The target was a rhodanese domain-containing protein from the Candida/Lodderomyces clade of yeasts, possibly one domain of a longer chain.

Target sequence: MSRLYSISDIKLIKPATLYKWITTCHSPNGTFQVIDVRDSDYVGGHIRGSWNYPASDLNGSKILELQQRIYDAKIKDVVFHCMLSQARGPKSALKFLRSLDDIVDPEMQRYFQQDDVRVYILKGGFTEWAGEYGPNSEVTEDFAEDIWGFGS

Its site combined nonpolar residues (Val43, Met83, Leu84, Ile147, Trp148) with polar and charged ones (Asp41, Gln86, Arg88, Asp146). An 89-residue minibinder faced it with two helices.

Starting binder: GNPSEEEIEIRRRIEETYRMIQELIRKLAKFLAKSARVIRRKAKKKKKKSSKSLKERIEAFIAIAKEFIREIIYLLEQLEELIKLLESQ

Predicted structure:
Amino acid sequence: MSRLYSISDIKLIKPATLYKWITTCHSPNGTFQVIDVRDSDYVGGHIRGSWNYPASDLNGSKILELQQRIYDAKIKDVVFHCMLSQARGPKSALKFLRSLDDIVDPEMQRYFQQDDVRVYILKGGFTEWAGEYGPNSEVTEDFAEDIWGFGS
Amino acid sequence: GNPSEEEIEIRRRIEETYRMIQELIRKLAKFLAKSARVIRRKAKKKKKKSSKSLKERIEAFIAIAKEFIREIIYLLEQLEELIKLLESQ
Repeated sequence: MSRLYSISDIKLIKPATLYKWITTCHSPNGTFQVIDVRDSDYVGGHIRGSWNYPASDLNGSKILELQQRIYDAKIKDVVFHCMLSQARGPKSALKFLRSLDDIVDPEMQRYFQQDDVRVYILKGGFTEWAGEYGPNSEVTEDFAEDIWGFGS
Repeated sequence: GNPSEEEIEIRRRIEETYRMIQELIRKLAKFLAKSARVIRRKAKKKKKKSSKSLKERIEAFIAIAKEFIREIIYLLEQLEELIKLLESQ
């Protein structure tokens, strides 16, 4: 049952790739979900449809909740990010993967082990996203243009 | 002598970490400069109907800047560990 997960099991994707998934409503394995792990810096906007699971609160019960939501929604492509995707994003993604061994429901366990649920890190985090797609209300919600230096 | 595969990989990680630190510092400096410009512009507006809004903006800038600093510190710690690992080769 146990799987050894490392950072090499997690793929980086660029903002343009995620933009394409959002605007076409389709990812490589069919469905996707963005997990924003920003904490006190969850400000200035967020990617449309993202779920906020602050890394500082991402304990065992919160990870189980996240796993359950992904399973219930049959999400196949899971994208983690933080402000910069350098520390909290990758760490949270790895924690999510390593916690799959704690799943006790056989059907849910099978879903994550047999089907190819893929975990990704959004390259550059929300900072890079804000620069490329922040002003685009089709893919960014609650964007604060002045915080990010848009608008003279 | 000839560097081992492990030593080559450690050196690659050191170089990558350096680049990441340099890029974060550059991004932070750029963000802070934009923040000062926004605050100055808001302070000069004829109608200051959003004093609460200015406070919220400053707090947001502080939160973002703190996260940049936290991640830079993290990468410096990783660089320090990599240098120790290289020295043990």

All structures and outcomes were computed, so the rankings described predicted interface quality, untested by experiment. A script chose the mutations, all in the binder, and each candidate was built on and compared with the baseline, the best design up to that point.

The first candidate, with arginine in place of Met20 and proline in place of Ile64, ranked far worse. Met20 had only grazed the target's Gln86, whereas Ile64, on the second helix, had nestled against the target's Val43, Met83 and Trp148. No reliable binding arrangement emerged. Proline was the likelier cause, since it disrupts helices and could hardly fill the same space.

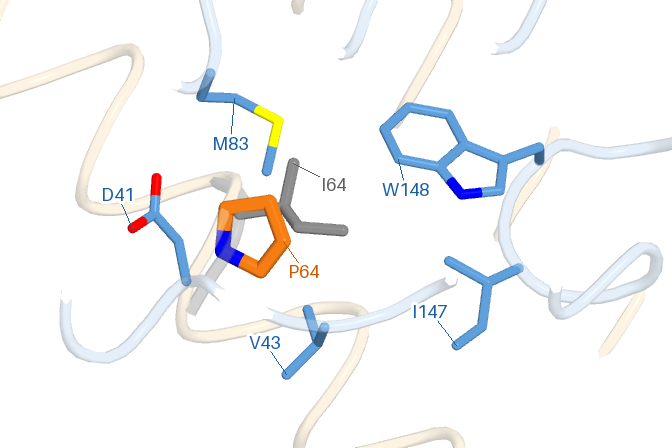
Proline in place of Ile64, laid onto the earlier design's pose, with the old side chain gray, the new one orange and target residues including Val43, Met83 and Trp148 blue. Dashes in these pictures mark polar contacts in a single prediction; the text goes by what most predictions agree on, which may be fewer bonds.

With methionine in place of Glu67 and lysine in place of Arg70, the modelled interface deteriorated. Glu67 had formed a salt bridge with the target's Arg88, which also lay near the binder's Arg70. Removing the bridge while keeping a positive charge at 70 may have left repulsion uncompensated, though the new geometry was uncertain.

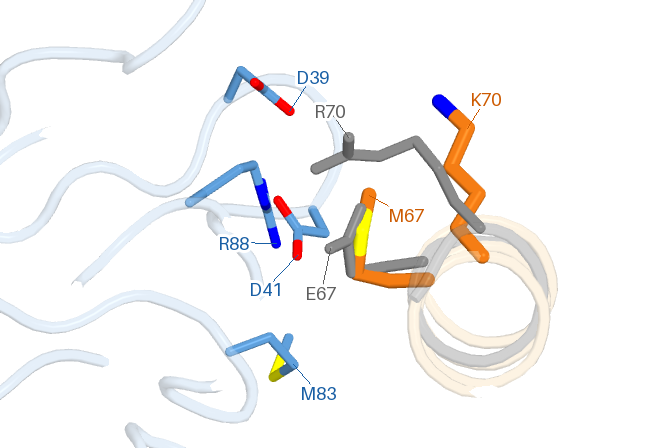
Methionine in place of Glu67 and lysine in place of Arg70, with the target's Asp41, Met83 and Arg88.

Valine in place of Phe31, arginine in place of Ala63 and methionine in place of Arg70 together ranked worse. Phe31 had leaned on the target's Ile147, and Ala63 on its Asp41. The binder could not be placed with confidence, leaving both the lost ring and crowding at 63 as possible causes.

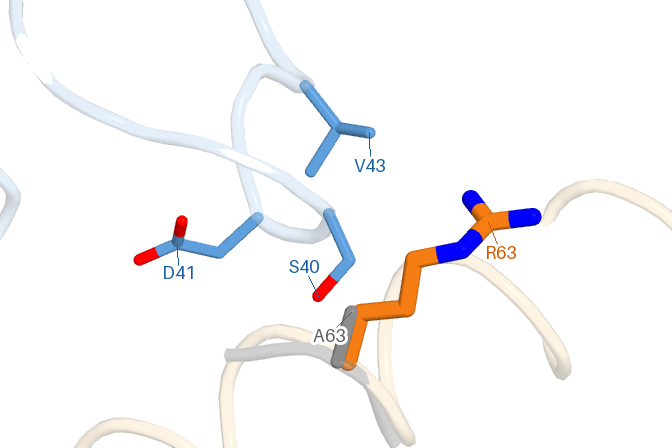
Arginine in place of Ala63, with the target's Ser40, Asp41 and Val43.

A candidate carrying valine in place of Ala60 and arginine in place of Phe61 also ranked worse. Both original residues had touched the target's Ile147, and Ala60 its Val43 too. The model settled on no clear arrangement; extra bulk or a charge against this nonpolar patch may have been responsible.

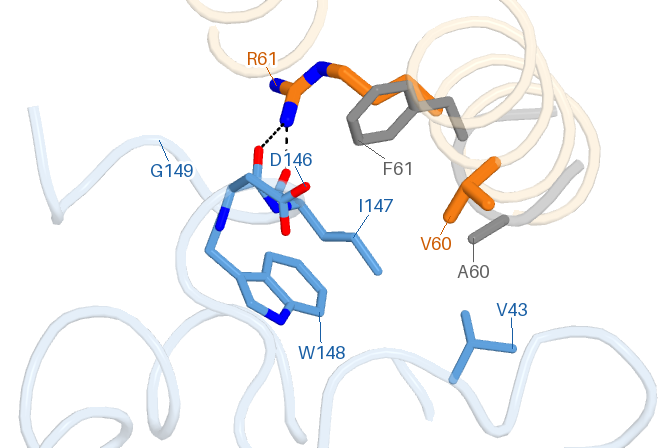
Arginine in place of Phe61 and valine in place of Ala60, with the target's Val43, Ile147 and Trp148.

With asparagine in place of Ile64 and leucine in place of Arg70, the modelled interface deteriorated sharply. No dependable complex was predicted. Asparagine probably suited the nonpolar surroundings of Ile64 poorly, because burying an amide without hydrogen-bond partners is costly.

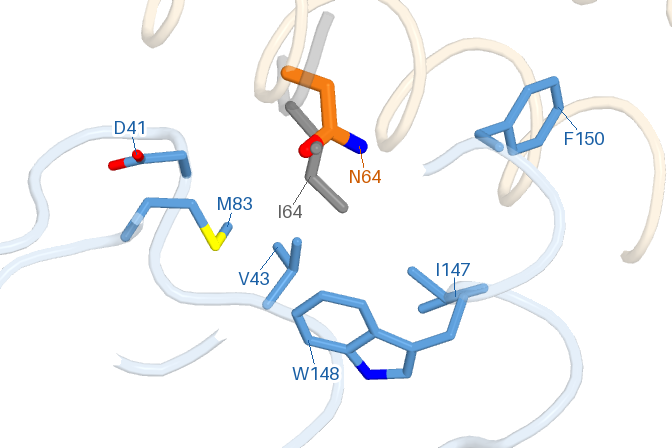
Asparagine in place of Ile64, with the target's Val43, Met83 and Trp148.

Tyrosine in place of Phe61, paired with histidine in place of Ile64, ranked worse. Both added polar atoms where hydrocarbon side chains had met the target's Ile147, Val43, Met83 and Trp148. That mismatch was a plausible cause, but the binder's placement was too uncertain to show it.

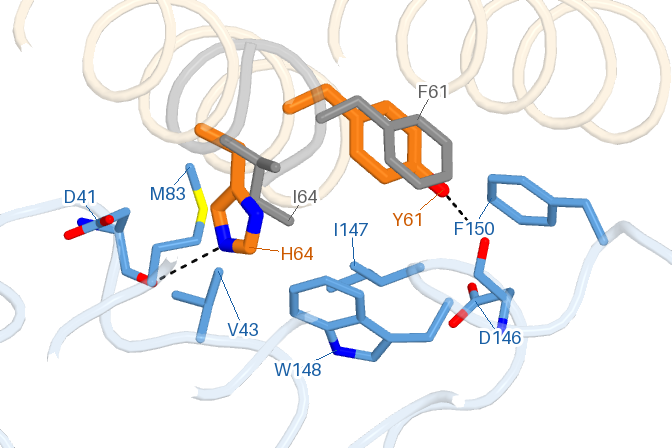
Histidine in place of Ile64 and tyrosine in place of Phe61, with the target's Met83, Ile147 and Trp148.

Leucine in place of Phe31 and valine in place of Tyr74 gave a worse-ranking candidate. The two rings had rested on the target's Ile147 and Ala87, respectively. Smaller side chains may have covered less surface, although no trustworthy structure resulted. The starting design remained the baseline.

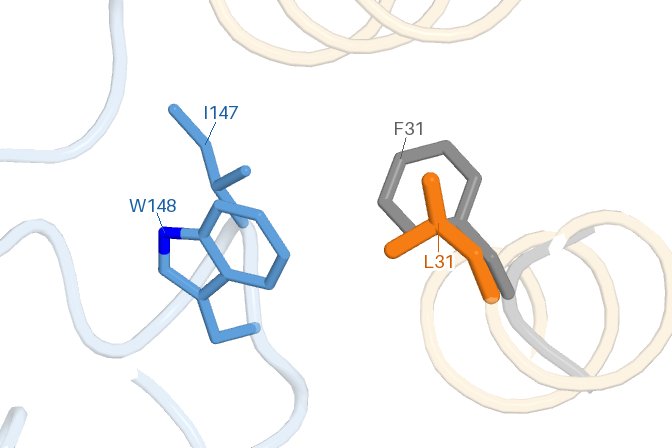
Leucine in place of Phe31, with the target's Ile147 and Trp148.

With isoleucine in place of Phe61, threonine in place of Ala63 and methionine in place of Glu71, the modelled interface improved. Ile61 still met the target's Ile147, and Thr63 its Asp41. Met71 kept the target's Leu84 and Ala87 and also reached its Gln86. Elsewhere, the binder's Phe68 gained the target's Thr127, while the binder's Leu24 and Glu67 lost some packing. A closer fit along the second helix may have helped, but no single mutation could be credited. All three entered the baseline.

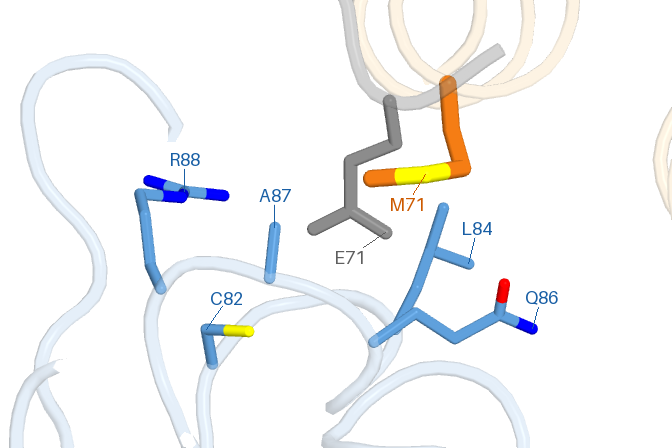
Methionine in place of Glu71, with the target's Leu84, Gln86 and Ala87.

Isoleucine in place of Arg41 and phenylalanine in place of Ala60 ranked far worse. The binder's Arg41 had hydrogen-bonded to the backbone of the target's terminal Ser152, which an isoleucine side chain cannot do. A large ring may also have been too much for the space Ala60 occupied against the target's Val43 and Ile147. The prediction gave no firm placement.

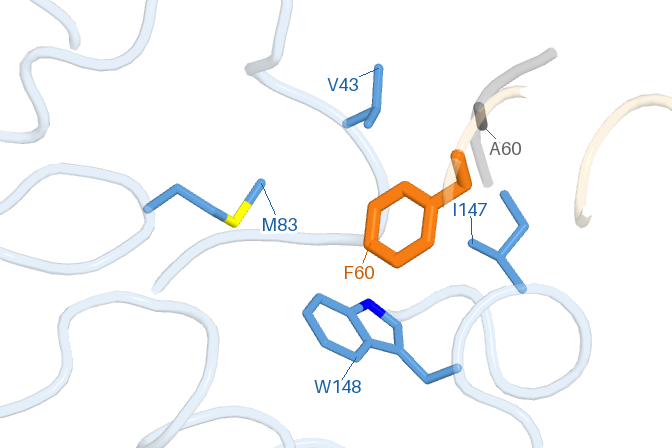
Phenylalanine in place of Ala60, with the target's Val43, Ile147 and Trp148.

The candidate with valine in place of Glu67 and aspartate in place of Met71 ranked better. Val67 gave up the salt bridge to the target's Arg88 but lay against its Asp41 and Met83, plausibly relieving repulsion between two acidic side chains. Asp71 retained the target's Leu84 and Gln86 but lost its Ala87, while the binder's Tyr74 picked up the target's Ala87 and Lys91. Both mutations were carried forward.

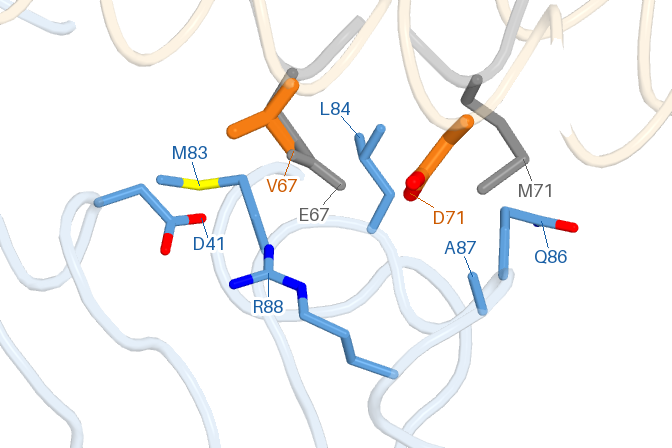
Valine in place of Glu67 and aspartate in place of Met71, with the target's Asp41, Met83, Leu84 and Gln86.

With methionine in place of Leu24 and glutamine in place of Arg57, the modelled interface deteriorated greatly. Met24 kept leucine's contacts with the target's Leu84 and Gln86. Gln57 hydrogen-bonded to the backbone of the target's Asp146, but lost the salt bridge to that residue and the contact with neighbouring Ile147. Binder residues 60, 61 and 67 also lost packing. New contacts elsewhere did not compensate, suggesting that Arg57 had helped seat the second helix.

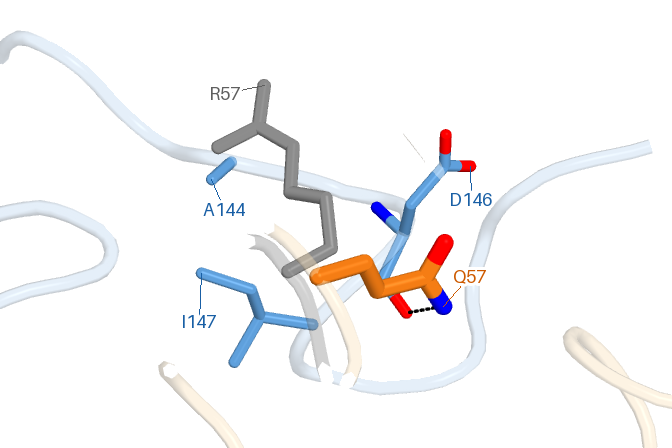
Glutamine in place of Arg57, with the target's Ala144, Asp146 and Ile147.

Tryptophan in place of Phe31 and methionine in place of Arg70 left the ranking about the same. Trp31 stayed against the target's Trp148 and added a hydrogen bond to its Ile147 backbone. Met70 removed a positive charge near the target's Arg88 but found no lasting contact. These apparent gains did not explain the flat result, and neither mutation was kept.

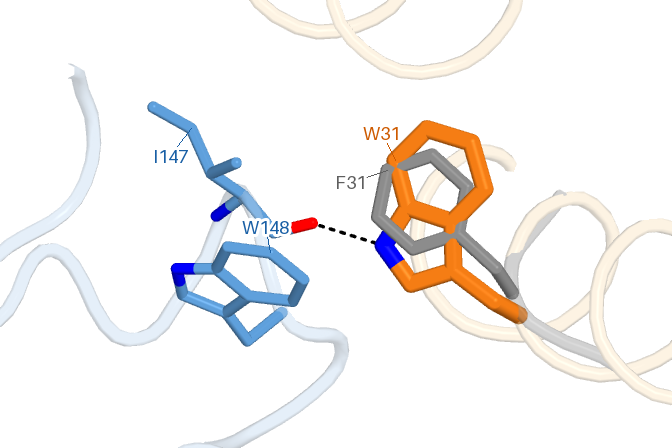
Tryptophan in place of Phe31, with the target's Ile147 and Trp148.

Arginine in place of Met20, together with aspartate in place of Glu23, improved the modelled interface. On the first helix, Arg20 hydrogen-bonded to the target's Gln86, which methionine had only brushed. Position 23 had no stable target contact before or after, so the new bond was the likelier explanation, though it was not isolated. Both mutations joined the baseline.

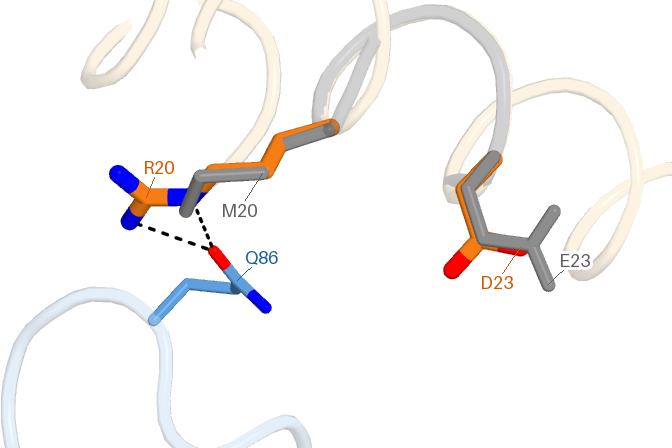
Arginine in place of Met20 and aspartate in place of Glu23, with the target's Gln86.

The ranking was essentially unchanged with leucine in place of both Ile39 and Ile64. Position 39 made no consistent target contact either way. Leu64 preserved the contacts with the target's Val43, Met83 and Trp148 and added its Asp41, suggesting that a similar nonpolar side chain could serve. The baseline stood.

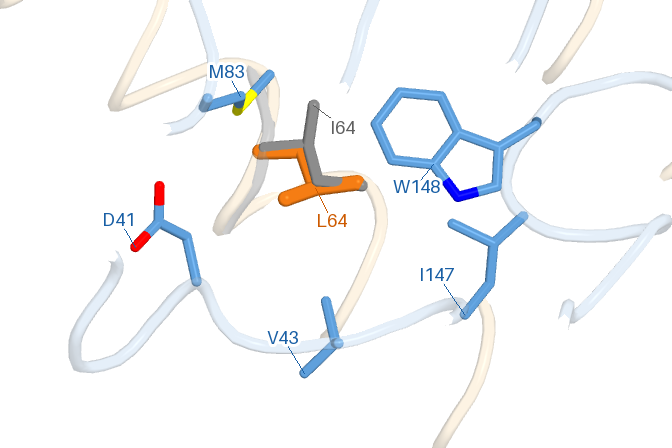
Leucine in place of Ile64, with the target's Asp41, Val43, Met83 and Trp148.

A candidate with leucine in place of Lys42 and lysine in place of Ile64 ranked far worse. Lys42 had formed a salt bridge with the target's Asp146. Losing it, pushing a charge into the nonpolar patch around 64, or both could explain why no convincing complex was predicted.

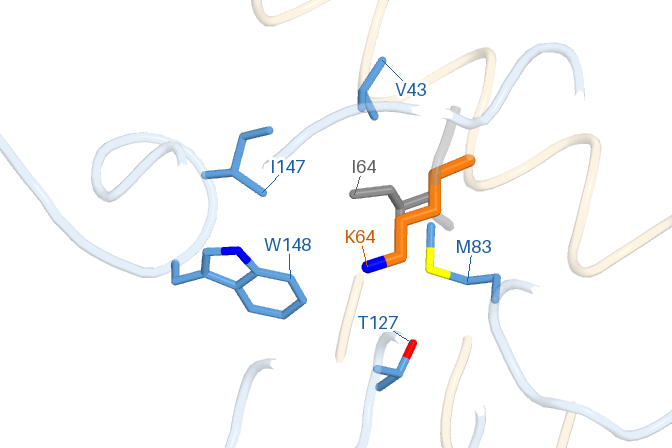
Lysine in place of Ile64, with the target's Val43, Met83 and Trp148.

With alanine in place of Thr63 and leucine in place of Ile64, the modelled interface deteriorated. Leu64 again held the nonpolar contacts, but Ala63 lost touch with the target's Asp41, and the binder's Asp71 with the target's Gln86. Since leucine had been tolerated earlier, the smaller side chain at 63 was the likelier cause.

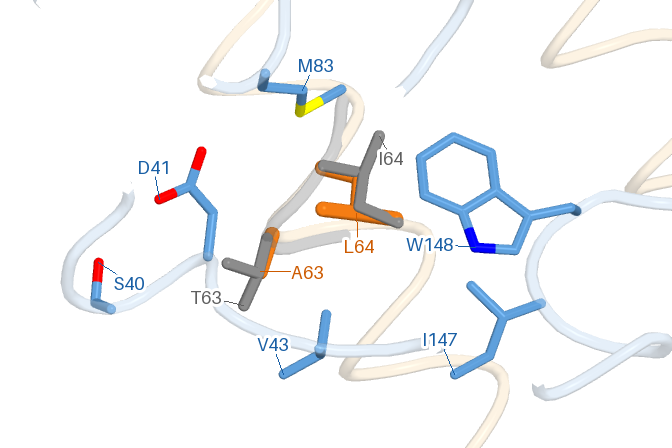
Leucine in place of Ile64 and alanine in place of Thr63, with the target's Asp41, Val43 and Met83.

Asparagine in place of Lys34 and leucine in place of Ile64 ranked about level with the baseline. Asn34 settled against the target's Gly149, which lysine had only skimmed, and Leu64 met the same partners as before. The added contacts brought no clear benefit, and neither mutation was retained.

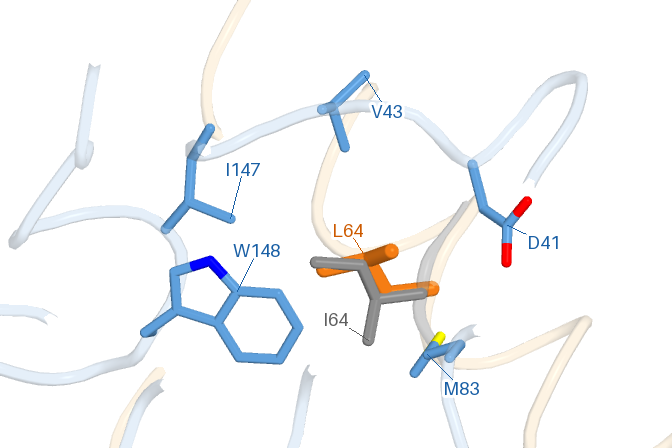
Leucine in place of Ile64, with the target's Val43, Met83, Ile147 and Trp148.

Lysine in place of Arg20, tyrosine in place of Phe31 and leucine in place of Arg41 ranked worse. Lys20 lost the hydrogen bond to the target's Gln86, and Leu41 no longer held its Ser152. Tyr31 gained a hydrogen bond to the backbone of the target's Ile147, but the losses apparently outweighed it.

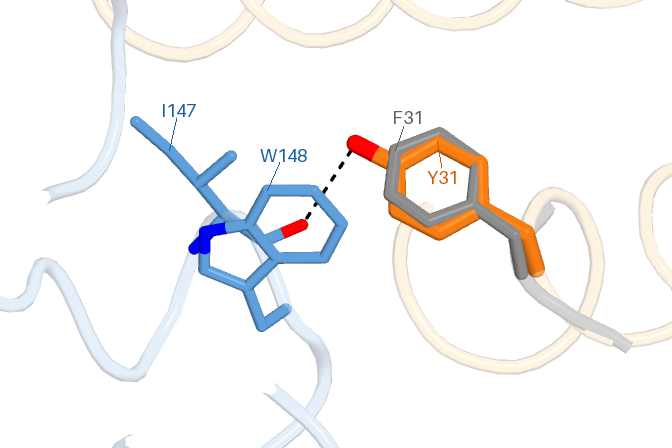
Tyrosine in place of Phe31, with the target's Ile147 and Trp148.

The best design overall was the baseline completed by Arg20 and Asp23, which also carried Ile61, Thr63, Val67 and Asp71. It ranked far better than the start, and its interface was predicted with confidence.

Final binder: GNPSEEEIEIRRRIEETYRRIQDLIRKLAKFLAKSARVIRRKAKKKKKKSSKSLKERIEAIITIAKVFIRDIIYLLEQLEELIKLLESQ

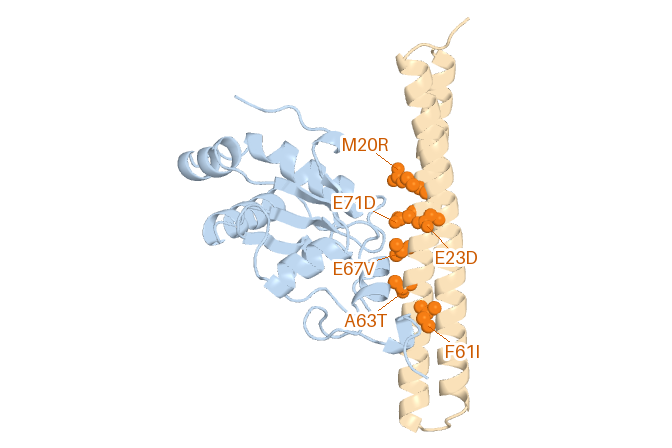
The whole final complex, with the target pale blue, the binder pale orange and the side chains that differ from the start as orange spheres.

The predictions favored a nonpolar centre on the binder's second helix: isoleucine or leucine at 64 against the target's Val43, Met83 and Trp148, a small Ala60 and a hydrophobic Ile61 against its Ile147, and Phe68 against its Leu84. Uncharged Thr63 and Val67 suited the target's Asp41, while Asp71 and Tyr74 covered the target's stretch from Leu84 to Lys91. On the first helix, Leu24 met the target's Leu84, and an aromatic ring at 31 met its Trp148.

Around that centre, the predictions favored long, basic side chains: Arg57 and Lys42 paired with the target's Asp146, Lys27 with its Glu128, Arg20 with its Gln86, and Arg41 with its terminal backbone. They argued against proline or polar and charged residues at 64, more bulk at 60, a charge at 61, smaller side chains at 31 or 63, and giving up the basic residues at 41, 42 or 57. Because every candidate combined mutations, each of these preferences remained an inference.